Interviewer: The target is the Immunity MXAN-0049 protein domain-containing protein from unclassified Alphaproteobacteria.

Its sequence is: MMVYAVATQSLNRKYGFVELELIRGDGDLKKVELQDPNQDDGKYMHHEHGRHWDSGRALKVNYIPKQLRRRSGRNIPDFNKFNGLFVVSDKFKSIVERLEPGVHQFIPLQIVEKGGEVLTDMWFMVVCNRLDTVDRERTTMVLHLGRCWTQSRDVPEDYWPEGFVSRGRDEKIVFNRSQIGDHHLWRDKHEATMTLVSDALAEALQNEGVTGINFFELESV

The starting minibinder is: MELLYLFNMYKNNPDMLIYFLYEFMSDMVQSKEFDDYEGENEEYYKLIKESYKKIRKYIDENEGDEEKVKEYVLKEFEELLKKLQ

Computed backbone of the complex, before any changes:
Amino acid sequence: MMVYAVATQSLNRKYGFVELELIRGDGDLKKVELQDPNQDDGKYMHHEHGRHWDSGRALKVNYIPKQLRRRSGRNIPDFNKFNGLFVVSDKFKSIVERLEPGVHQFIPLQIVEKGGEVLTDMWFMVVCNRLDTVDRERTTMVLHLGRCWTQSRDVPEDYWPEGFVSRGRDEKIVFNRSQIGDHHLWRDKHEATMTLVSDALAEALQNEGVTGINFFELESV
Amino acid sequence: MELLYLFNMYKNNPDMLIYFLYEFMSDMVQSKEFDDYEGENEEYYKLIKESYKKIRKYIDENEGDEEKVKEYVLKEFEELLKKLQ
Repeated sequence: MMVYAVATQSLNRKYGFVELELIRGDGDLKKVELQDPNQDDGKYMHHEHGRHWDSGRALKVNYIPKQLRRRSGRNIPDFNKFNGLFVVSDKFKSIVERLEPGVHQFIPLQIVEKGGEVLTDMWFMVVCNRLDTVDRERTTMVLHLGRCWTQSRDVPEDYWPEGFVSRGRDEKIVFNRSQIGDHHLWRDKHEATMTLVSDALAEALQNEGVTGINFFELESV
Repeated sequence: MELLYLFNMYKNNPDMLIYFLYEFMSDMVQSKEFDDYEGENEEYYKLIKESYKKIRKYIDENEGDEEKVKEYVLKEFEELLKKLQ
């Protein structure tokens, strides 16, 4: 099994990028909360590098917008982001649901144009797997305060684990296949910036012609 | 600082660096349009917004030339990081 991080194709407007914008009075992303506040373990993932929708936990939907307006672009790809929240097509949703049925949260969304006409139905996708998938033996970064994998140069030396040796630019993060198990789409507890997919999900998305997504292979053992 | 953290995490994978940093900048500009972004001040936001606008302009003017866009974006990120240090 290989591990991939995903991103949108945001740097190439011709090939599947669309700019989306909020509609005044529809939702309030600053007020969005976890569906179950007892699942908020208070760790690093939210405060600097992510939002509740980066935590791997389901959200309350009452402040989630119901529509987004297309500001620019023509084709709306299958995989998009808006303010860090994934915006996906029925096609994308069906592939994810086939591999991990009933796991992830999909919240209805309409994309509209400037005249208010509905262009298409889509989904906000919230990844609802929060796993500990970084290999502690092969990863050469510091797990700072037990919270976030961090390059040693960004951690005061008194906080380095006993016997830790800085490797500078050679410091790496390595994922562990046995810790991933048979999960296909997840957020890591201690790596706050990546949304992670299995090779099986990446292959399914590619083979079925999903547009707008980039895959970046990560080191794993 | 979040931008420097992201840069250090991805500096050995330039394609990830470019896409993830750009998406982070886009997210910050989007969140500022509603309310204050947590942990940000106006100076920090202003510098990121200026870089984001330059990058968007370059993308629009160089449609279809992804490698030139990637080079420009990386250069702009490096300049932005110097300003934030």

All structures and outcomes here are computed, not measured, and real binding may differ.

What do the binder mutations Y5->Q and D35->E do in the first round?

Designer: Predicted binding is about level, so the starting design remains the incumbent. Q5 trades tyrosine's contacts with target W149, T150 and T193 for D154, while E35 leaves target K30. New contacts elsewhere may compensate.

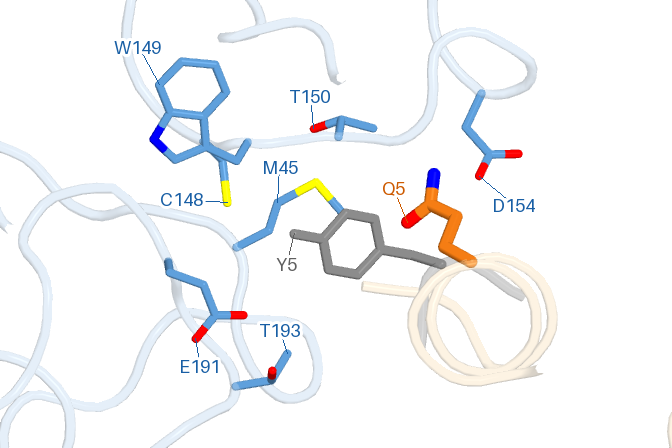
Y5->Q near target W149, T150 and D154, with the old side chain gray, the new orange and target residues blue. These views use one predicted model apiece and draw its polar contacts as dashes; the text counts only contacts that most of the models share.

Interviewer: What about M9->F and K11->R?

Designer: Computed binding goes up, and both carry forward. Methionine touches target M141; phenylalanine also reaches I173, E191 and M194, suggesting its ring fills this largely hydrophobic patch better. R11 sits near like-charged target R153 and R169. Neither mutation's share is isolated.

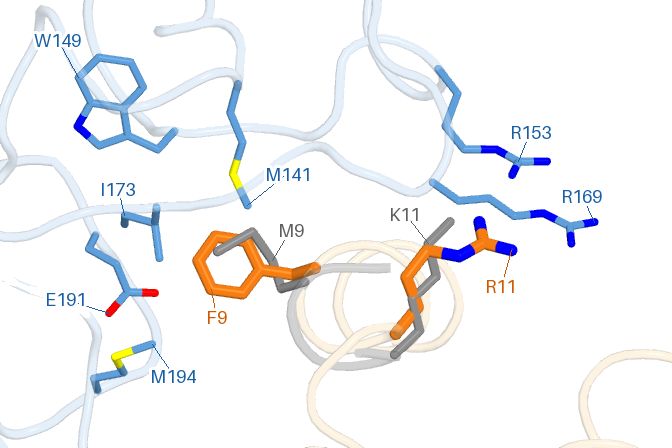
M9->F and K11->R near target M141, I173, R153 and R169.

Interviewer: And Y10->H with Y52->K?

Designer: A predicted gain, giving a new incumbent. The smaller H10 preserves tyrosine's hydrogen bond to target T193 and its contact with M194. K52 replaces a hydrogen bond to target E19 with a salt bridge, so charge pairing may contribute.

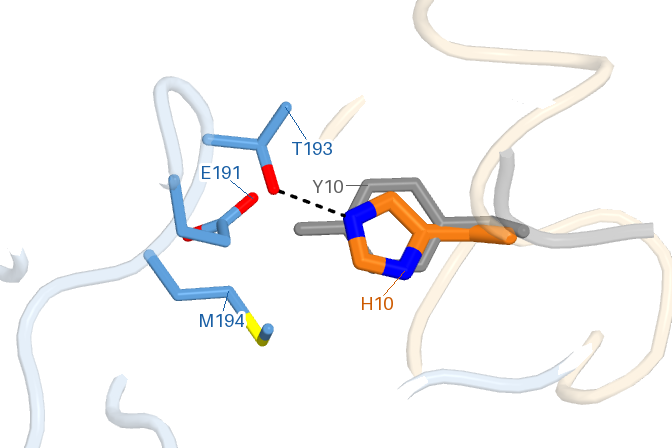
Y10->H beside target E191, T193 and M194.

Interviewer: How do F34->L and R56->I fare?

Designer: Predicted binding is much weaker. L34 retains target L29 but loses L22 and N83. I56 gives up arginine's hydrogen bond to the target's S10 backbone and its contact with F17. Shorter reach at either position could be responsible.

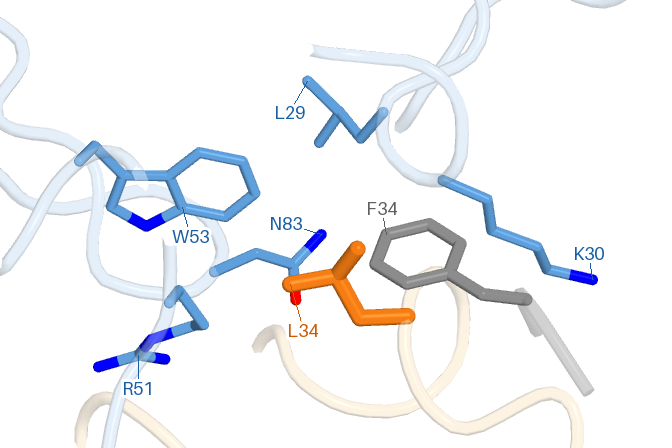
F34->L near target L29 and N83, with the old binder overlaid on the new pose.

Interviewer: What happens with I18->F, Y22->W, F34->Y and I59->L?

Designer: A large predicted loss. Binder positions 18, 22 and 59 still meet target L11, but W22 loses target S10, and Y34 loses target L29 and N83. Bigger rings may crowd the cluster around L11.

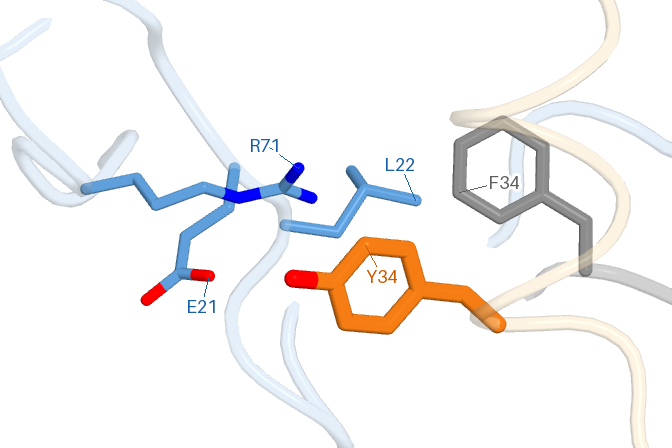
F34->Y near target E21, L22 and R71, with the old binder overlaid on the new pose.

Interviewer: And F20->L, Y22->W, D36->M and V69->I?

Designer: The predicted effect is positive, and all four enter the incumbent. Where aspartate only grazes target K30, M36 lies against L22, L29 and N83, plausibly suiting those greasy leucines. W22 adds a hydrogen bond to the target's S10 backbone. L20 loosens its contacts, I69 has no stable partner, and binder K52's salt bridge disappears, so it seems dispensable.

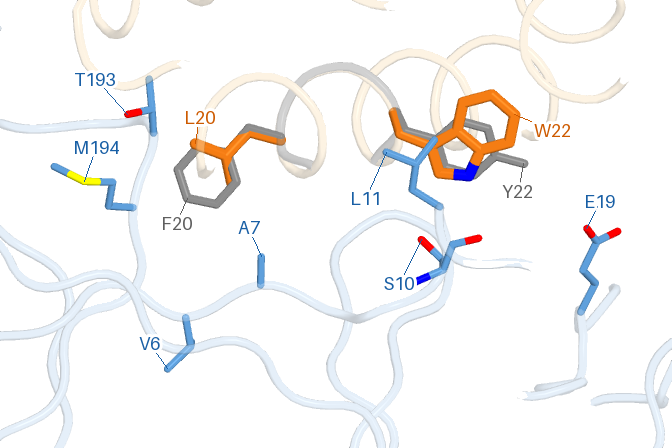
F20->L and Y22->W near target A7, S10, L11 and M194.

Interviewer: What comes of E2->Q and Y5->H?

Designer: Computed binding goes down. Q2 loses glutamate's hydrogen bonds to the target backbone at E48 and H49. H5 keeps target T150 but loses H46, T193 and the hydrogen bond to W149. Either could loosen the binder's first helix.

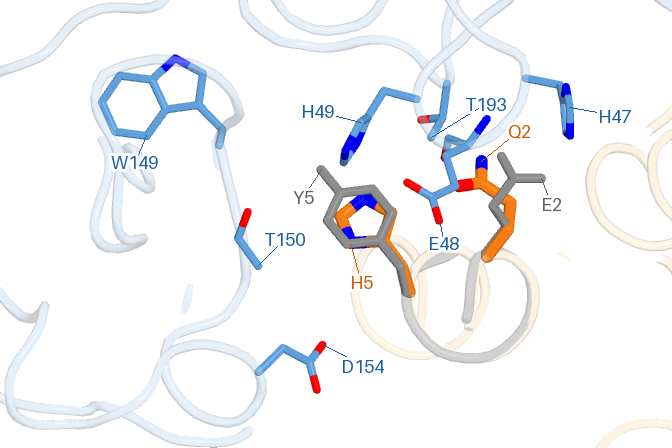
E2->Q and Y5->H near target E48, H49, W149 and T150.

Interviewer: How about Y37->I and N41->Y?

Designer: Predicted binding hardly moves, and the incumbent stays. In this binder loop, I37 loses tyrosine's contacts with target R51 and W53, while Y41 gains a hydrogen bond to target E48. The changes may cancel.

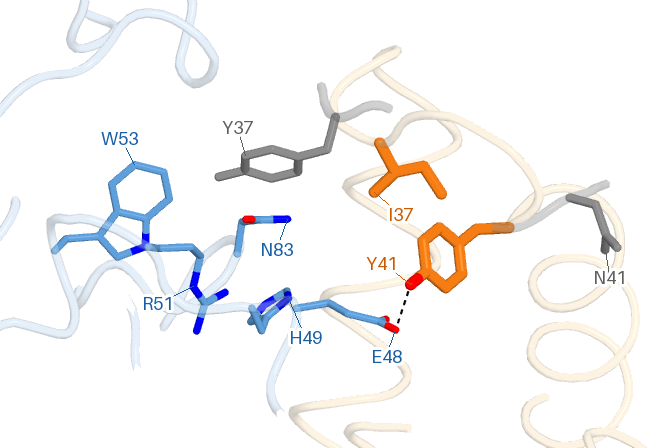
Y37->I and N41->Y near target E48, R51 and W53.

Interviewer: What do Y5->N, N8->Q, D27->S and F34->W give?

Designer: A predicted loss. N5 has no lasting contact, though Q8 keeps the hydrogen bond to target D154. S27 reduces a salt bridge with target R51 to a hydrogen bond, and W34 loses target E21 and F82. The cost may be shared.

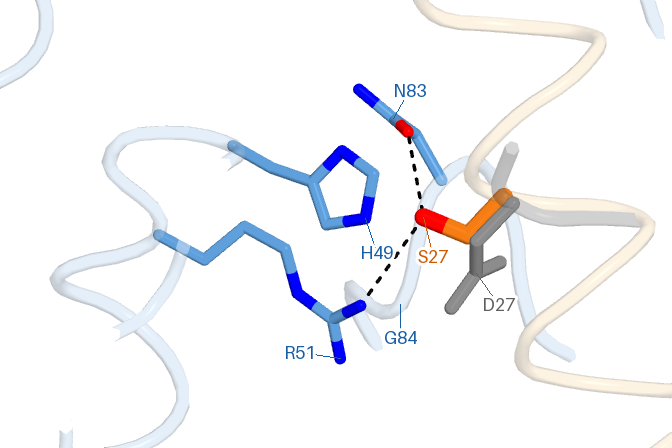
D27->S beside target R51, N83 and G84.

Interviewer: And Y5->H paired with F34->V?

Designer: Computed binding is essentially unchanged, so neither is kept. H5 again holds only target T150, while V34 loses target E21 but retains L22 and F82. This hints that E2->Q drives the earlier loss alongside Y5->H, unless valine compensates here.

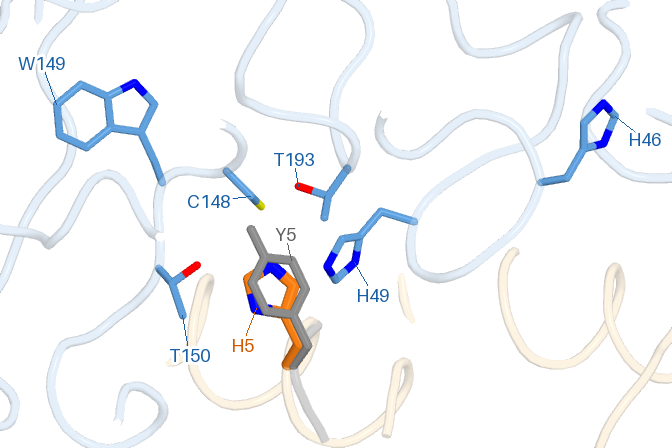
Y5->H near target H46, W149, T150 and T193.

Interviewer: What about E2->V, F9->R, E33->H and I59->V?

Designer: The predicted effect is strongly negative, with no reliable placement of the binder. Possible causes include putting charge into F9's hydrophobic site and removing E2's hydrogen bonds or E33's salt bridge to target R71.

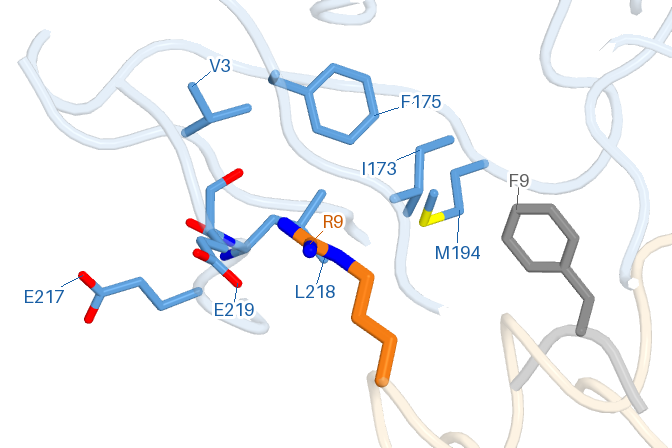
F9->R overlaid on the earlier design's pose, near target I173, F175 and M194.

Interviewer: How does the round with M16->S and E38->L go?

Designer: Computed binding drops sharply. Methionine in the binder's second helix spans target M194 and F216; small, polar serine retains only F216. Binder position 38 has no stable contact either way, making lost hydrophobic packing the likelier cause.

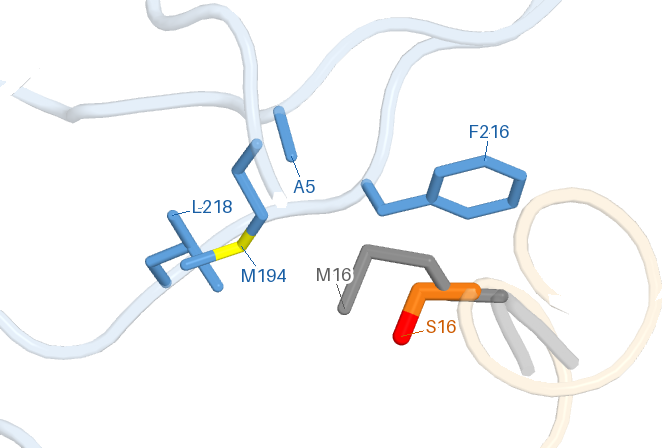
M16->S beside target M194, F216 and L218.

Interviewer: And Q30->I, F34->M, I55->R and E63->D?

Designer: Predicted binding is far weaker. I30 cannot reproduce glutamine's hydrogen bonds to target N83, and M34 shifts from target E21 and F82 toward L29 and N83. R55 finds no steady partner, while D63 touches target R13. The missing hydrogen bonds are one plausible cause.

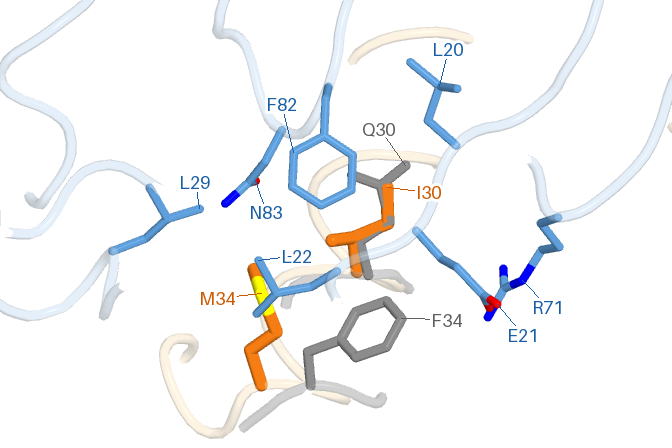
Q30->I and F34->M near target L22, L29, F82 and N83.

Interviewer: What follows from F9->L, E23->K, S31->H and E63->T?

Designer: A large predicted loss, with the binder sitting differently. E23 hydrogen-bonds to target T8 and pairs with K81; lysine instead puts like charges together, probably repelling. L9 moves from phenylalanine's site to target F216, and H31 and T63 make no stable contact.

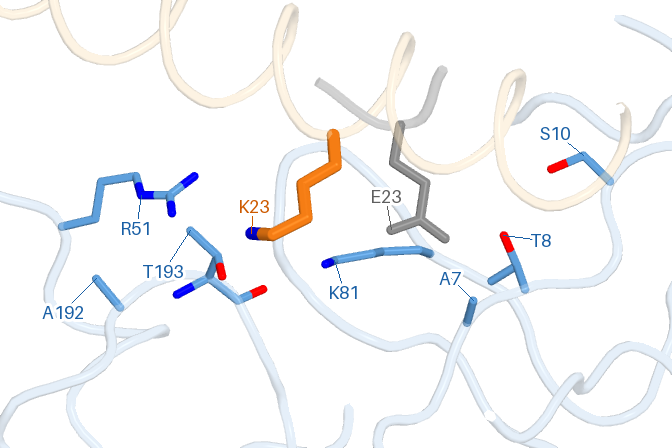
E23->K near target T8, K81 and T193.

Interviewer: What about R11->D and E23->R?

Designer: Computed binding falls steeply, and no dependable pose emerges. Aspartate might seem suited to target R153 and R169, so I suspect the charge reversal facing target K81, though the mutations aren't separated.

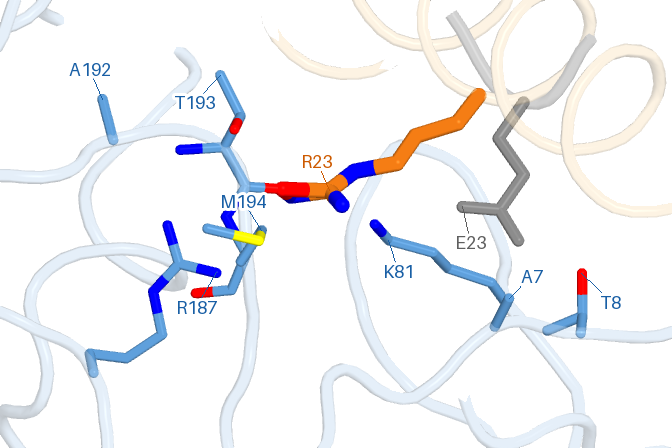
E23->R near target A7, T8 and K81.

Interviewer: And N12->M, M16->I, L20->N and R56->E?

Designer: The predicted effect is heavily negative. M12 loses the hydrogen bond to the target's R169 backbone, I16 loses target M194, and E56 leaves target R13. N20's new hydrogen bond to the backbone of target T193 apparently cannot compensate.

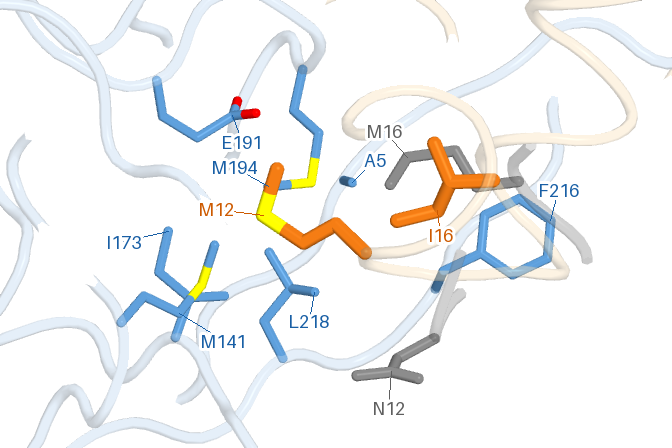
N12->M and M16->I near target I173, M194 and F216, with the old binder overlaid on the new pose.

Interviewer: How do Y5->K, R11->I, M16->V and I18->V turn out?

Designer: Predicted binding is much weaker, and the pose too uncertain for reading contacts. Valine is short and favors helices less, so it may undermine binder position 16 against target M194 and F216, and position 18 against target L11.

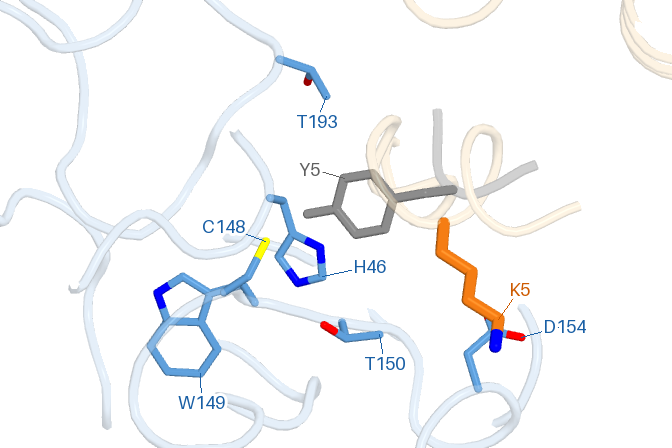
Y5->K near target H46, W149, T150 and D154.

Interviewer: What do R11->Q and M16->W do?

Designer: They bring a large predicted loss, without a trustworthy pose. Tryptophan may be too bulky for methionine's place by target M194 and F216, though losing arginine's contact with target R169 could also matter.

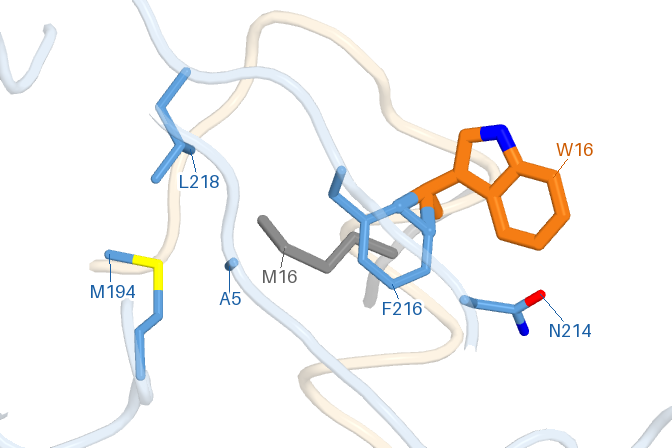
M16->W near target A5, M194 and F216.

Interviewer: Which design is best overall?

Designer: The incumbent from round six, with predicted binding far stronger than at the start. It carries M9->F, Y10->H, K11->R, F20->L, Y22->W, D36->M, Y52->K and V69->I.

Its sequence is: MELLYLFNFHRNNPDMLIYLLWEFMSDMVQSKEFDMYEGENEEYYKLIKESKKKIRKYIDENEGDEEKIKEYVLKEFEELLKKLQ

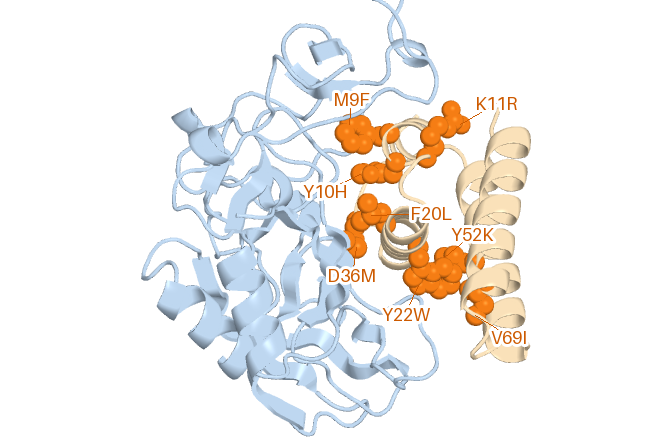
The final complex, with the target pale blue, the binder pale orange and side chains differing from the start as orange spheres.

Interviewer: What does this target want from a binder?

Designer: The predictions favor well-fitted hydrophobic side chains: F9 against target M141 and I173, flexible M16 against target M194 and F216, W22 beside target S10 and L11, and M36 on target L22 and L29. They also favor matched polar groups: acidic E23 and D27 facing target K81 and R51, and hydrogen bonds from E2, H10 and Q30 to the target's E48–H49 backbone, T193 and N83, respectively.

Binder positions 5, 34 and 37 tolerate some substitutions, though most variants at 34 accompany predicted losses. The predictions argue against positive charge at binder positions 9 and 23, and against small, branched or bulky replacements for M16. Because every round combines mutations, each preference remains an inference.